# Fitting a nanobody to the strands of L17A

A protein surface that mixes oily side chains with charged ones poses an awkward problem. A binder has to cover the nonpolar parts closely enough to displace water, without stranding a charge or a backbone group that needs a hydrogen bond. This site on the eukaryotic protein L17A is such a surface, with valine, alanine and methionine on its strands and lysines nearby.

Target sequence: MSSGAQGTKFRISLGLPTGALLNCADNTGARNLFIVAVKGSGTHLNRLPAASLGDMVMATVKKGKPELRKKILPCIVVRQAKPWRRKDGVFLYFEDNAGVIANPKGEMKGSAITGPVGKECADLWPRVASNSGVVV

Starting nanobody: QVQLQESGGGLVQPGGSLRLSCAASGLTIRNYAMSWYRQAPGKERELVATTSPGGKHTQYADSVKGRFTISRDNAKNTVSLQMNSLKPEDTAVYYCNLVIILRLGVDQYWGQGTQVTVSS

Predicted complex (target, then binder):
Amino acid sequence: MSSGAQGTKFRISLGLPTGALLNCADNTGARNLFIVAVKGSGTHLNRLPAASLGDMVMATVKKGKPELRKKILPCIVVRQAKPWRRKDGVFLYFEDNAGVIANPKGEMKGSAITGPVGKECADLWPRVASNSGVVV
Amino acid sequence: QVQLQESGGGLVQPGGSLRLSCAASGLTIRNYAMSWYRQAPGKERELVATTSPGGKHTQYADSVKGRFTISRDNAKNTVSLQMNSLKPEDTAVYYCNLVIILRLGVDQYWGQGTQVTVSS
Repeated sequence: MSSGAQGTKFRISLGLPTGALLNCADNTGARNLFIVAVKGSGTHLNRLPAASLGDMVMATVKKGKPELRKKILPCIVVRQAKPWRRKDGVFLYFEDNAGVIANPKGEMKGSAITGPVGKECADLWPRVASNSGVVV
Repeated sequence: QVQLQESGGGLVQPGGSLRLSCAASGLTIRNYAMSWYRQAPGKERELVATTSPGGKHTQYADSVKGRFTISRDNAKNTVSLQMNSLKPEDTAVYYCNLVIILRLGVDQYWGQGTQVTVSS
């Protein structure tokens, strides 16, 4: 029916292709996430599709609890290392790439997020925002 | 309409081998990750192996590492699972899986499954 995201995201530089690794910033017991699918896969054969801050991706848990490694899970990108430009002209970047495990509606599996969450992500995903301690 | 069809299952003795195949139709799998899952009676469906769109990156369940190999043939629009050194605990229905991320959500496609039975 309706998606879990609210509204559309201002265009952000794409830093996370399929095959990229995310730190897992939630408290589910996953330590990192391996991206297996991003938006735009299959639209252009010669183009490398990638995700950015605030995107939902599909990932596997590469390191973490065994039960989490049994499935491909939706994840939301909460930090991006590749710099991106905001509407006011300021460029920002995080020190790492990070994501949190969620369901397709954007509800987090965990209850807490370690470290900051980019505002673009928090604006799109209310459940991520509510579990965030610091939004930058 | 996207369809996935598994084949290659059967009855095999412990220590034996099987090669599963999954043919896709209704889309070209080139730019999608492809996965194999399995479900034993009374248990949850579990991820067995995943291969990235180009085949460059793979991941396996701990219980099958070193025994199973996932591969893909994008020209034939197929993904395969070579299963060696089979054990009774590998007995399950094996499913092929494809994930698509759309603007409004995530779709997953599943085949009907193929039975693998490893008799002791």

All structures and outcomes here were computed, and none was measured in an experiment. Each variant was built on and compared with the best design so far. Edits always refer to the binder, whose binding loops are CDR1, CDR2 and CDR3. Numbering runs sequentially along each chain rather than following an antibody scheme.

## The loops facing the strands

R30H replaced a CDR1 arginine that rested against target Leu45. Put simply, the binder was predicted to stick about as well as before, and the edit was not kept. Histidine only grazed Leu45, suggesting that close packing there mattered little.

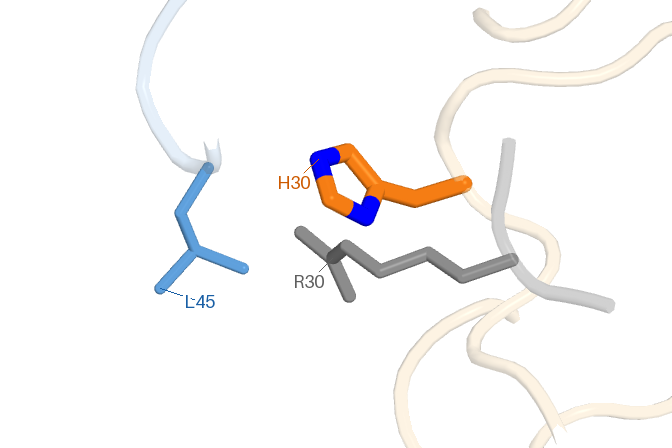
R30H beside target Leu45, with the old side chain gray, the new one orange and target residues blue. Throughout, dashed lines are the polar contacts of just the one model drawn; the text goes by what most predictions agree on, which may be fewer bonds.

T50R+P53Y changed CDR2, where Thr50 brushed target Val36, Thr60 and Ile72, and Pro53 lay against target Thr18. Predicted affinity was far lower. The binder could not be placed with confidence, so crowding by the larger side chains is only a guess.

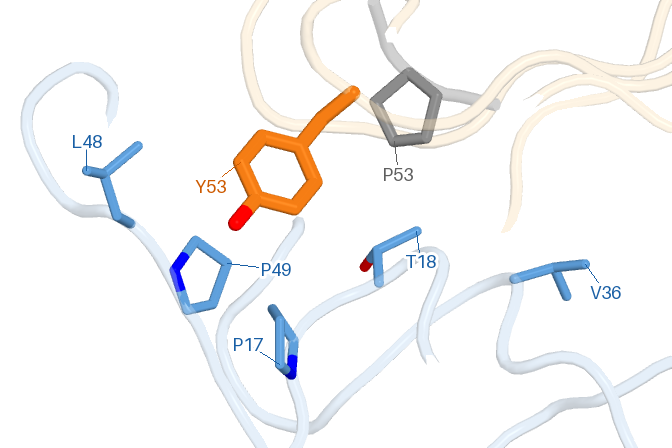
P53Y with target Thr18, Val36 and Pro49.

S35R+Q59L+V106L spanned all three loops. Ser35 had grazed target Ile72, Gln59 had hydrogen-bonded to target Thr60 and the Val61 backbone, and Val106 had met target Met58. With these edits, modelled affinity fell steeply. No reliable arrangement emerged to show which was responsible.

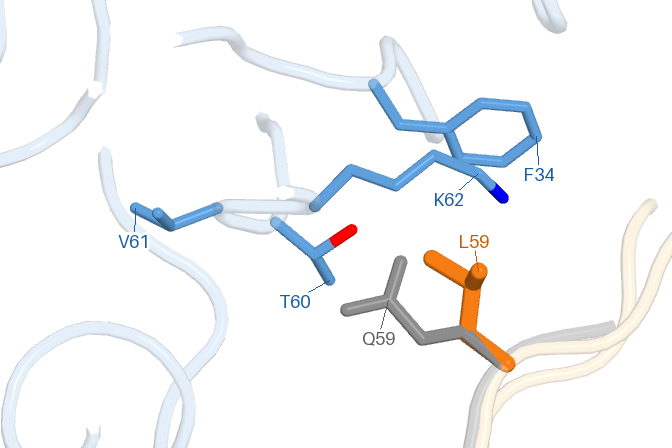
Q59L, laid onto the earlier design's pose, with target Phe34, Thr60, Val61 and Lys62.

A33Y+T50A+I101M altered Ala33, which sat on target Val36, the lightly engaged Thr50, and Ile101, which nestled among target Ala37, Val38, Lys39, Val57 and Met58. The binder was expected to stick less tightly. Its placement was too uncertain for contacts to explain why.

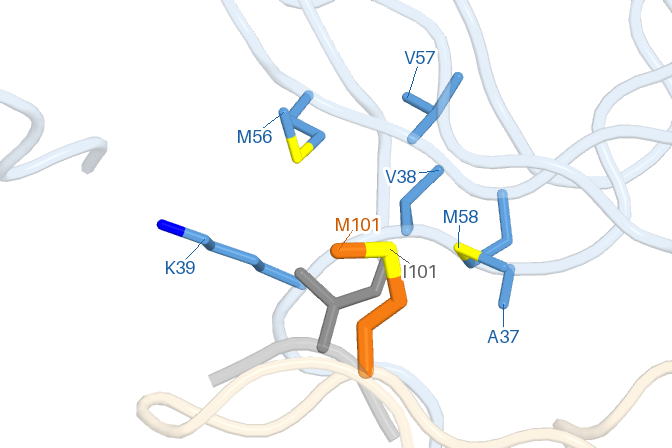
I101M among target Ala37, Val38, Lys39, Val57 and Met58.

## Around target Met58

N31R+V106W replaced an asparagine touching target Gly42 and the valine on target Met58. Predicted affinity was higher, and both edits were carried forward. Arg31 hydrogen-bonded to the backbone of target Arg47, while Trp106 spread over target Met56, Met58, Pro74 and Pro104. Either change could have supplied the gain.

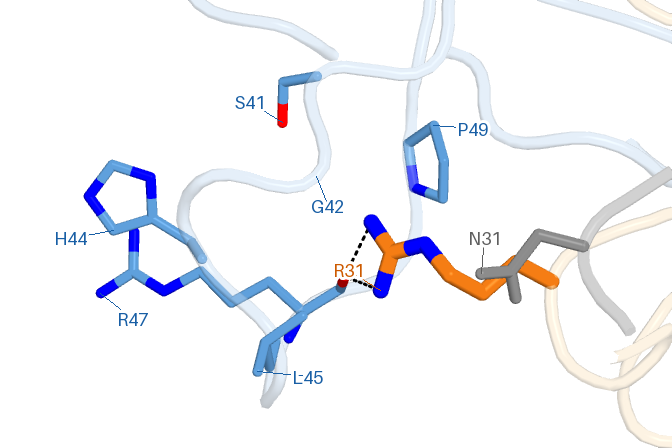
N31R with target Gly42, Leu45 and Arg47.

I101K put a charge in place of the isoleucine lodged between target Ala37 to Lys39 and Val57 to Met58. Computed affinity dropped sharply. Lysine touched target Lys39 and made a backbone hydrogen bond to Ser41, but left the nonpolar partners. A positive charge was probably ill suited to an oily patch beside another lysine.

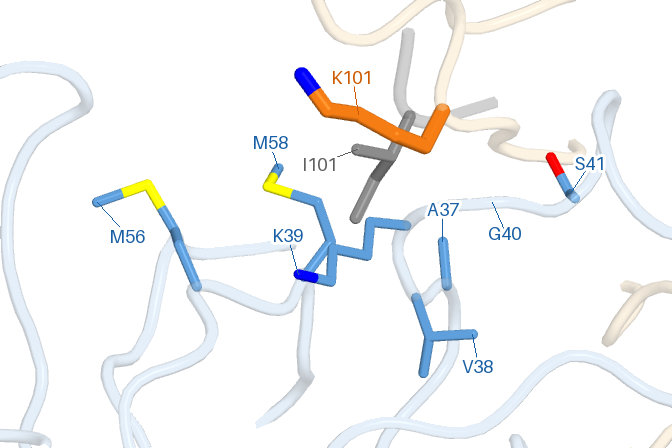
I101K with target Ala37, Lys39, Ser41 and Met58.

A33L+K56R+R103K enlarged the alanine on target Val36 and exchanged basic residues that had no lasting target contact. The binder was predicted to hold more tightly, and this became the best design so far. In a shifted pose, Leu33 reached target Val36, Ala37, Met58 and Ile72, while Arg56 stayed free and Lys103 skimmed target Lys39. Better nonpolar filling by leucine is the likeliest explanation, though the edits were not separated.

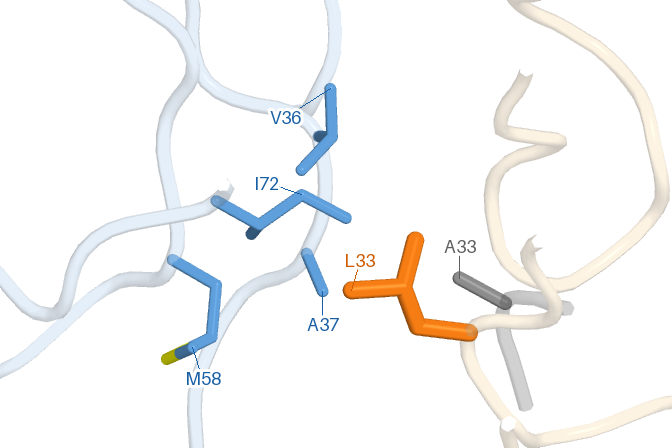
A33L, with the old binder laid onto the new pose, among target Val36, Ala37, Met58 and Ile72.

## CDR2 and the flanks of CDR3

P53F+H57Y changed Pro53, now against target Ala37, and His57, which touched target Thr18 and Gly19 and hydrogen-bonded to the Thr18 backbone. Modelled affinity was much lower. Phe53 met target Pro49 instead, and Tyr57 kept the packing without the hydrogen bond. The bigger rings may have fitted this edge poorly.

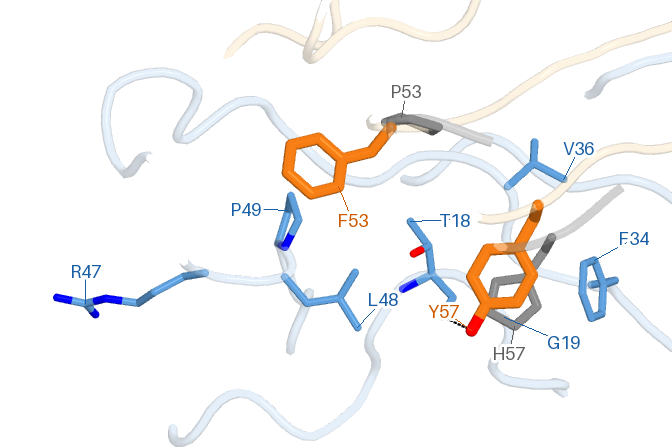
P53F+H57Y with target Thr18, Gly19 and Pro49.

W106V restored valine where tryptophan lay over target Met58, Pro74 and Pro104. Predicted affinity climbed steeply, and the edit was kept. Val106 contacted target Met56, Met58 and Pro104, and its backbone hydrogen-bonded to that of Pro104. Binder Leu104 also gained target Leu124, although framework contacts with target Lys70 and Lys71 were lost. The smaller residue probably let CDR3 settle closer. Tryptophan may have been a passenger alongside N31R, or suited only the earlier pose.

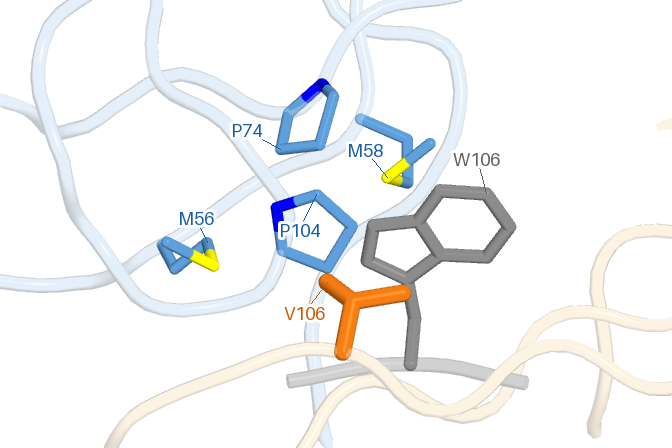
W106V with target Met56, Met58, Pro74 and Pro104.

V99L lengthened a side chain resting on target Met58. The binder was expected to stick far less tightly. Leucine still met Met58, but binder Gln59 lost its hydrogen bond to target Thr60, and binder Leu104 left target Leu124. Extra bulk here may have nudged distant contacts apart.

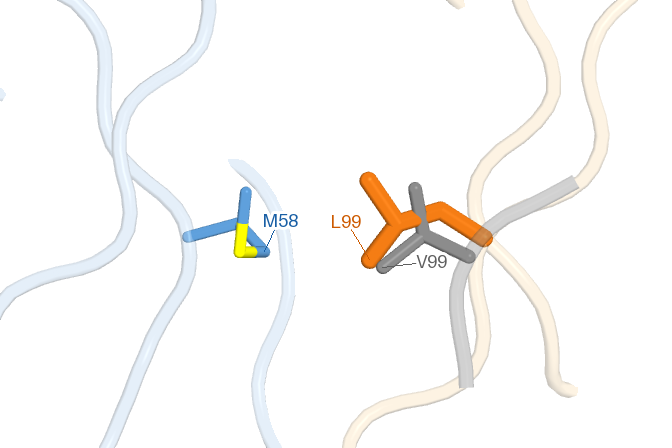
V99L beside target Met58.

L102Q+K103E+Q108F changed residues in glancing contact: Leu102 with target Lys39, Lys103 with target Gly7, Lys39 and Trp125, and Gln108 with target Pro104. Computed affinity was lower. Glu103 formed a salt bridge with target Lys39, and Phe108 lay on target Met58 and Pro104, so the contacts do not explain the loss.

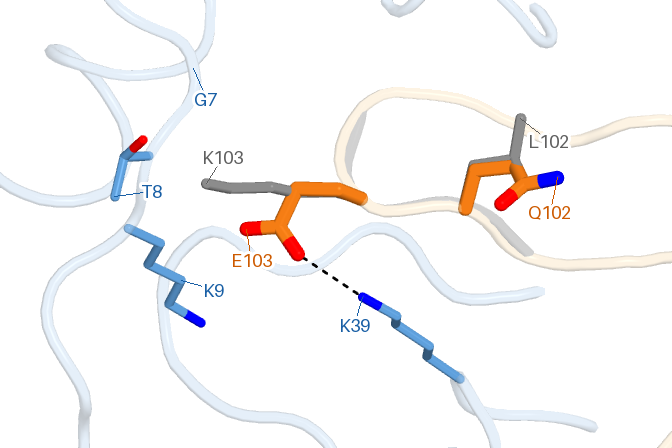
L102Q+K103E with target Gly7, Thr8, Lys9 and Lys39.

S52I replaced a CDR2 serine that only skimmed target Thr18 and Val36. With this edit, predicted affinity slipped. Isoleucine pressed against both, while binder Ile101 lost target Val57. The local packing may have come at the expense of the fit elsewhere.

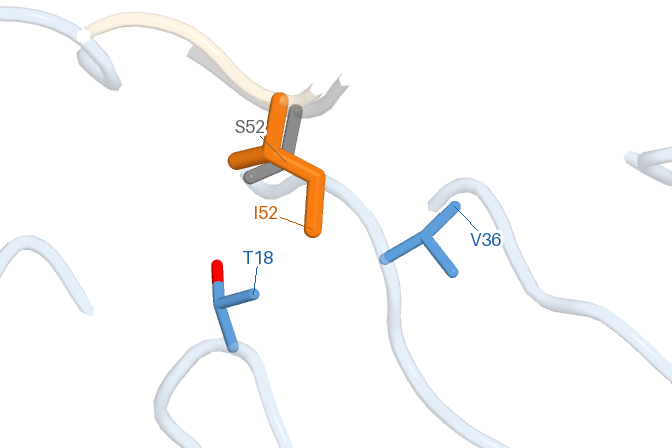
S52I beside target Thr18 and Val36.

## The tip of CDR3

I101T+L104M changed the isoleucine amid target Ala37, Val38, Lys39, Val57 and Met58, and the leucine on target Leu124 and Trp125. The binder was predicted to hold much more weakly. Thr101 retained only Val38 and Lys39, Met104 retained only Trp125, and binder Val106 lost its backbone hydrogen bond. As with lysine, a more polar residue at 101 gave up nonpolar contacts, although either edit could have contributed to the drop.

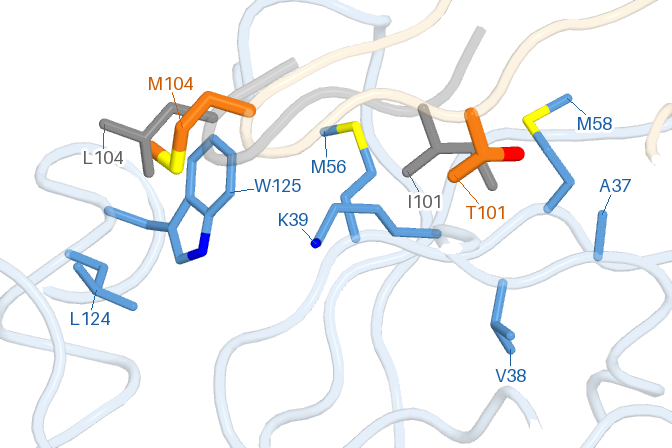
I101T+L104M with target Val38, Lys39, Met58, Leu124 and Trp125.

S52L+L104G enlarged the serine near target Thr18 and Val36 and removed the side chain on target Leu124 and Trp125. Modelled affinity was far lower. Leu52 packed much as isoleucine had, while Gly104 merely brushed target Gly4, Ala5 and Trp125. Losing leucine's nonpolar cover plausibly added to a penalty for bulk at 52.

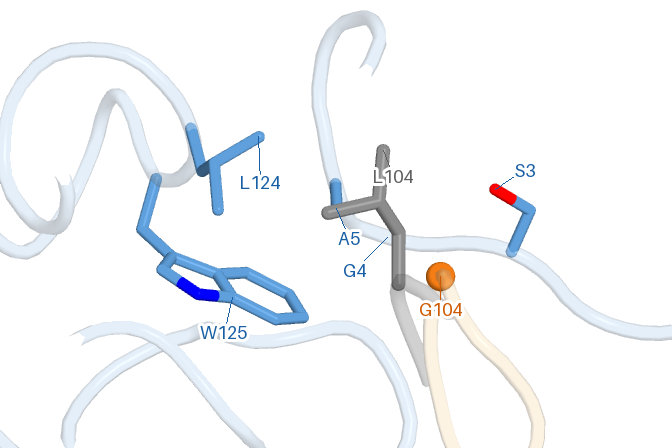
L104G with target Gly4, Ala5, Leu124 and Trp125.

## CDR1 and its neighbours

R30L+S35V placed nonpolar side chains where Arg30 now grazed target Leu45 and Ser35 grazed target Ile72. Expected affinity declined. Both new residues settled against those partners, but binder Gln59 lost its hydrogen bond to target Thr60, which may have offset the added packing.

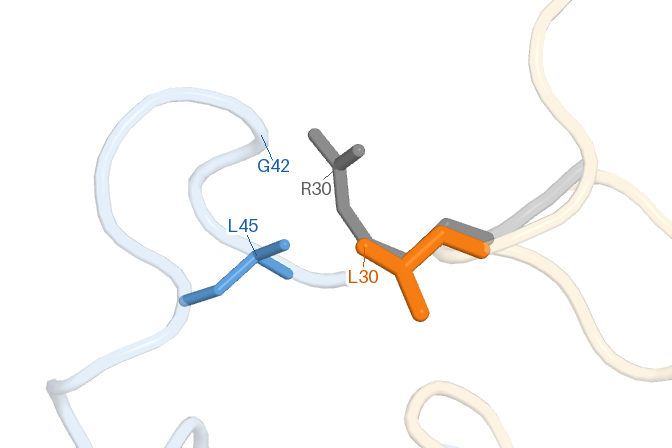
R30L with target Gly42 and Leu45.

L33F+G105F introduced rings at Leu33, seated among target Val36, Ala37, Met58 and Ile72, and at Gly105, which skimmed target Met56, Pro104 and Trp125. The binder was predicted to stick far less tightly. Overfilling is plausible, but there was no trustworthy pose to confirm it.

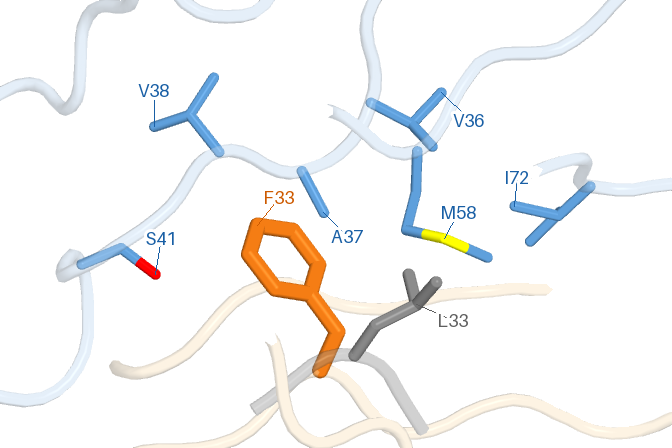
L33F among target Val36, Ala37, Met58 and Ile72.

P53M+G105D replaced the proline on target Ala37 and the same glycine near target Pro104. Computed affinity was much lower. Met53 reached target Ala37, Val38 and Pro49 and formed a backbone hydrogen bond with Val36. Asp105 hardly engaged, however, and CDR3 lost both its contact with target Leu124 and its backbone bond to target Pro104. Proline and glycine have unusual backbone preferences, so replacing either may have reshaped a loop.

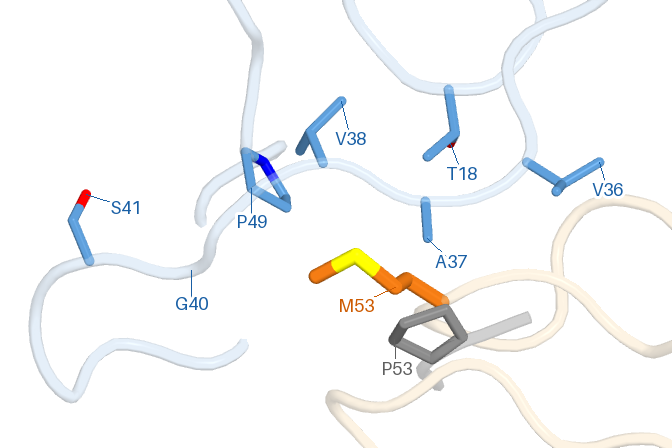
P53M with target Val36, Ala37, Val38 and Pro49.

L33V shortened the leucine spanning target Val36, Ala37, Met58 and Ile72. With this edit alone, predicted affinity fell sharply. Valine reached only Ala37, and new framework contacts with target Lys70 to Ile72 did not make up the difference. Leucine's reach appeared to matter as well as its oiliness.

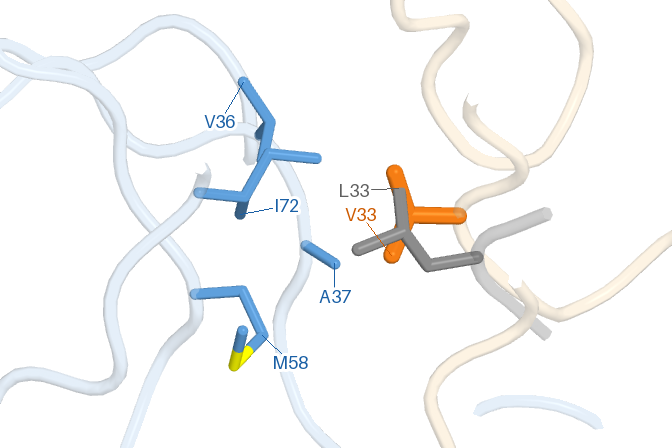
L33V among target Val36, Ala37, Met58 and Ile72.

## The interface as a whole

The best design overall came from the W106V variant. It carried N31R+A33L+K56R+R103K relative to the starting nanobody and was predicted to bind far more tightly.

Final nanobody: QVQLQESGGGLVQPGGSLRLSCAASGLTIRRYLMSWYRQAPGKERELVATTSPGGRHTQYADSVKGRFTISRDNAKNTVSLQMNSLKPEDTAVYYCNLVIILKLGVDQYWGQGTQVTVSS

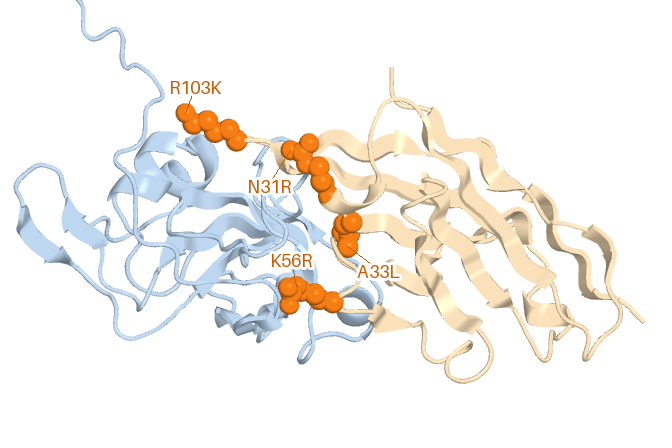
The final complex, with the target pale blue, the binder pale orange and side chains that differ from the start as orange spheres.

The predictions favor aliphatic side chains of closely matched size on the target's strands. On the binder, that means Leu33 bridging target Val36, Ala37, Met58 and Ile72, Ile101 reaching from target Ala37 across to Val57, and compact valines at 99 and 106 around target Met58. Binder Leu104 extends this nonpolar cover to target Leu124 and Trp125. The favored polar contacts are hydrogen bonds from binder Gln59 to target Thr60 and Lys62, and from the Val106 backbone to target Pro104.

The predictions argue against a positive charge at binder position 101, shortening Leu33, or adding bulk at 52, 99 or 106. They also favor keeping Pro53 and Gly105, although those were changed only alongside other edits. An extra contact or salt bridge was often not enough, so each edit is best judged by what it does to the fit of the whole interface.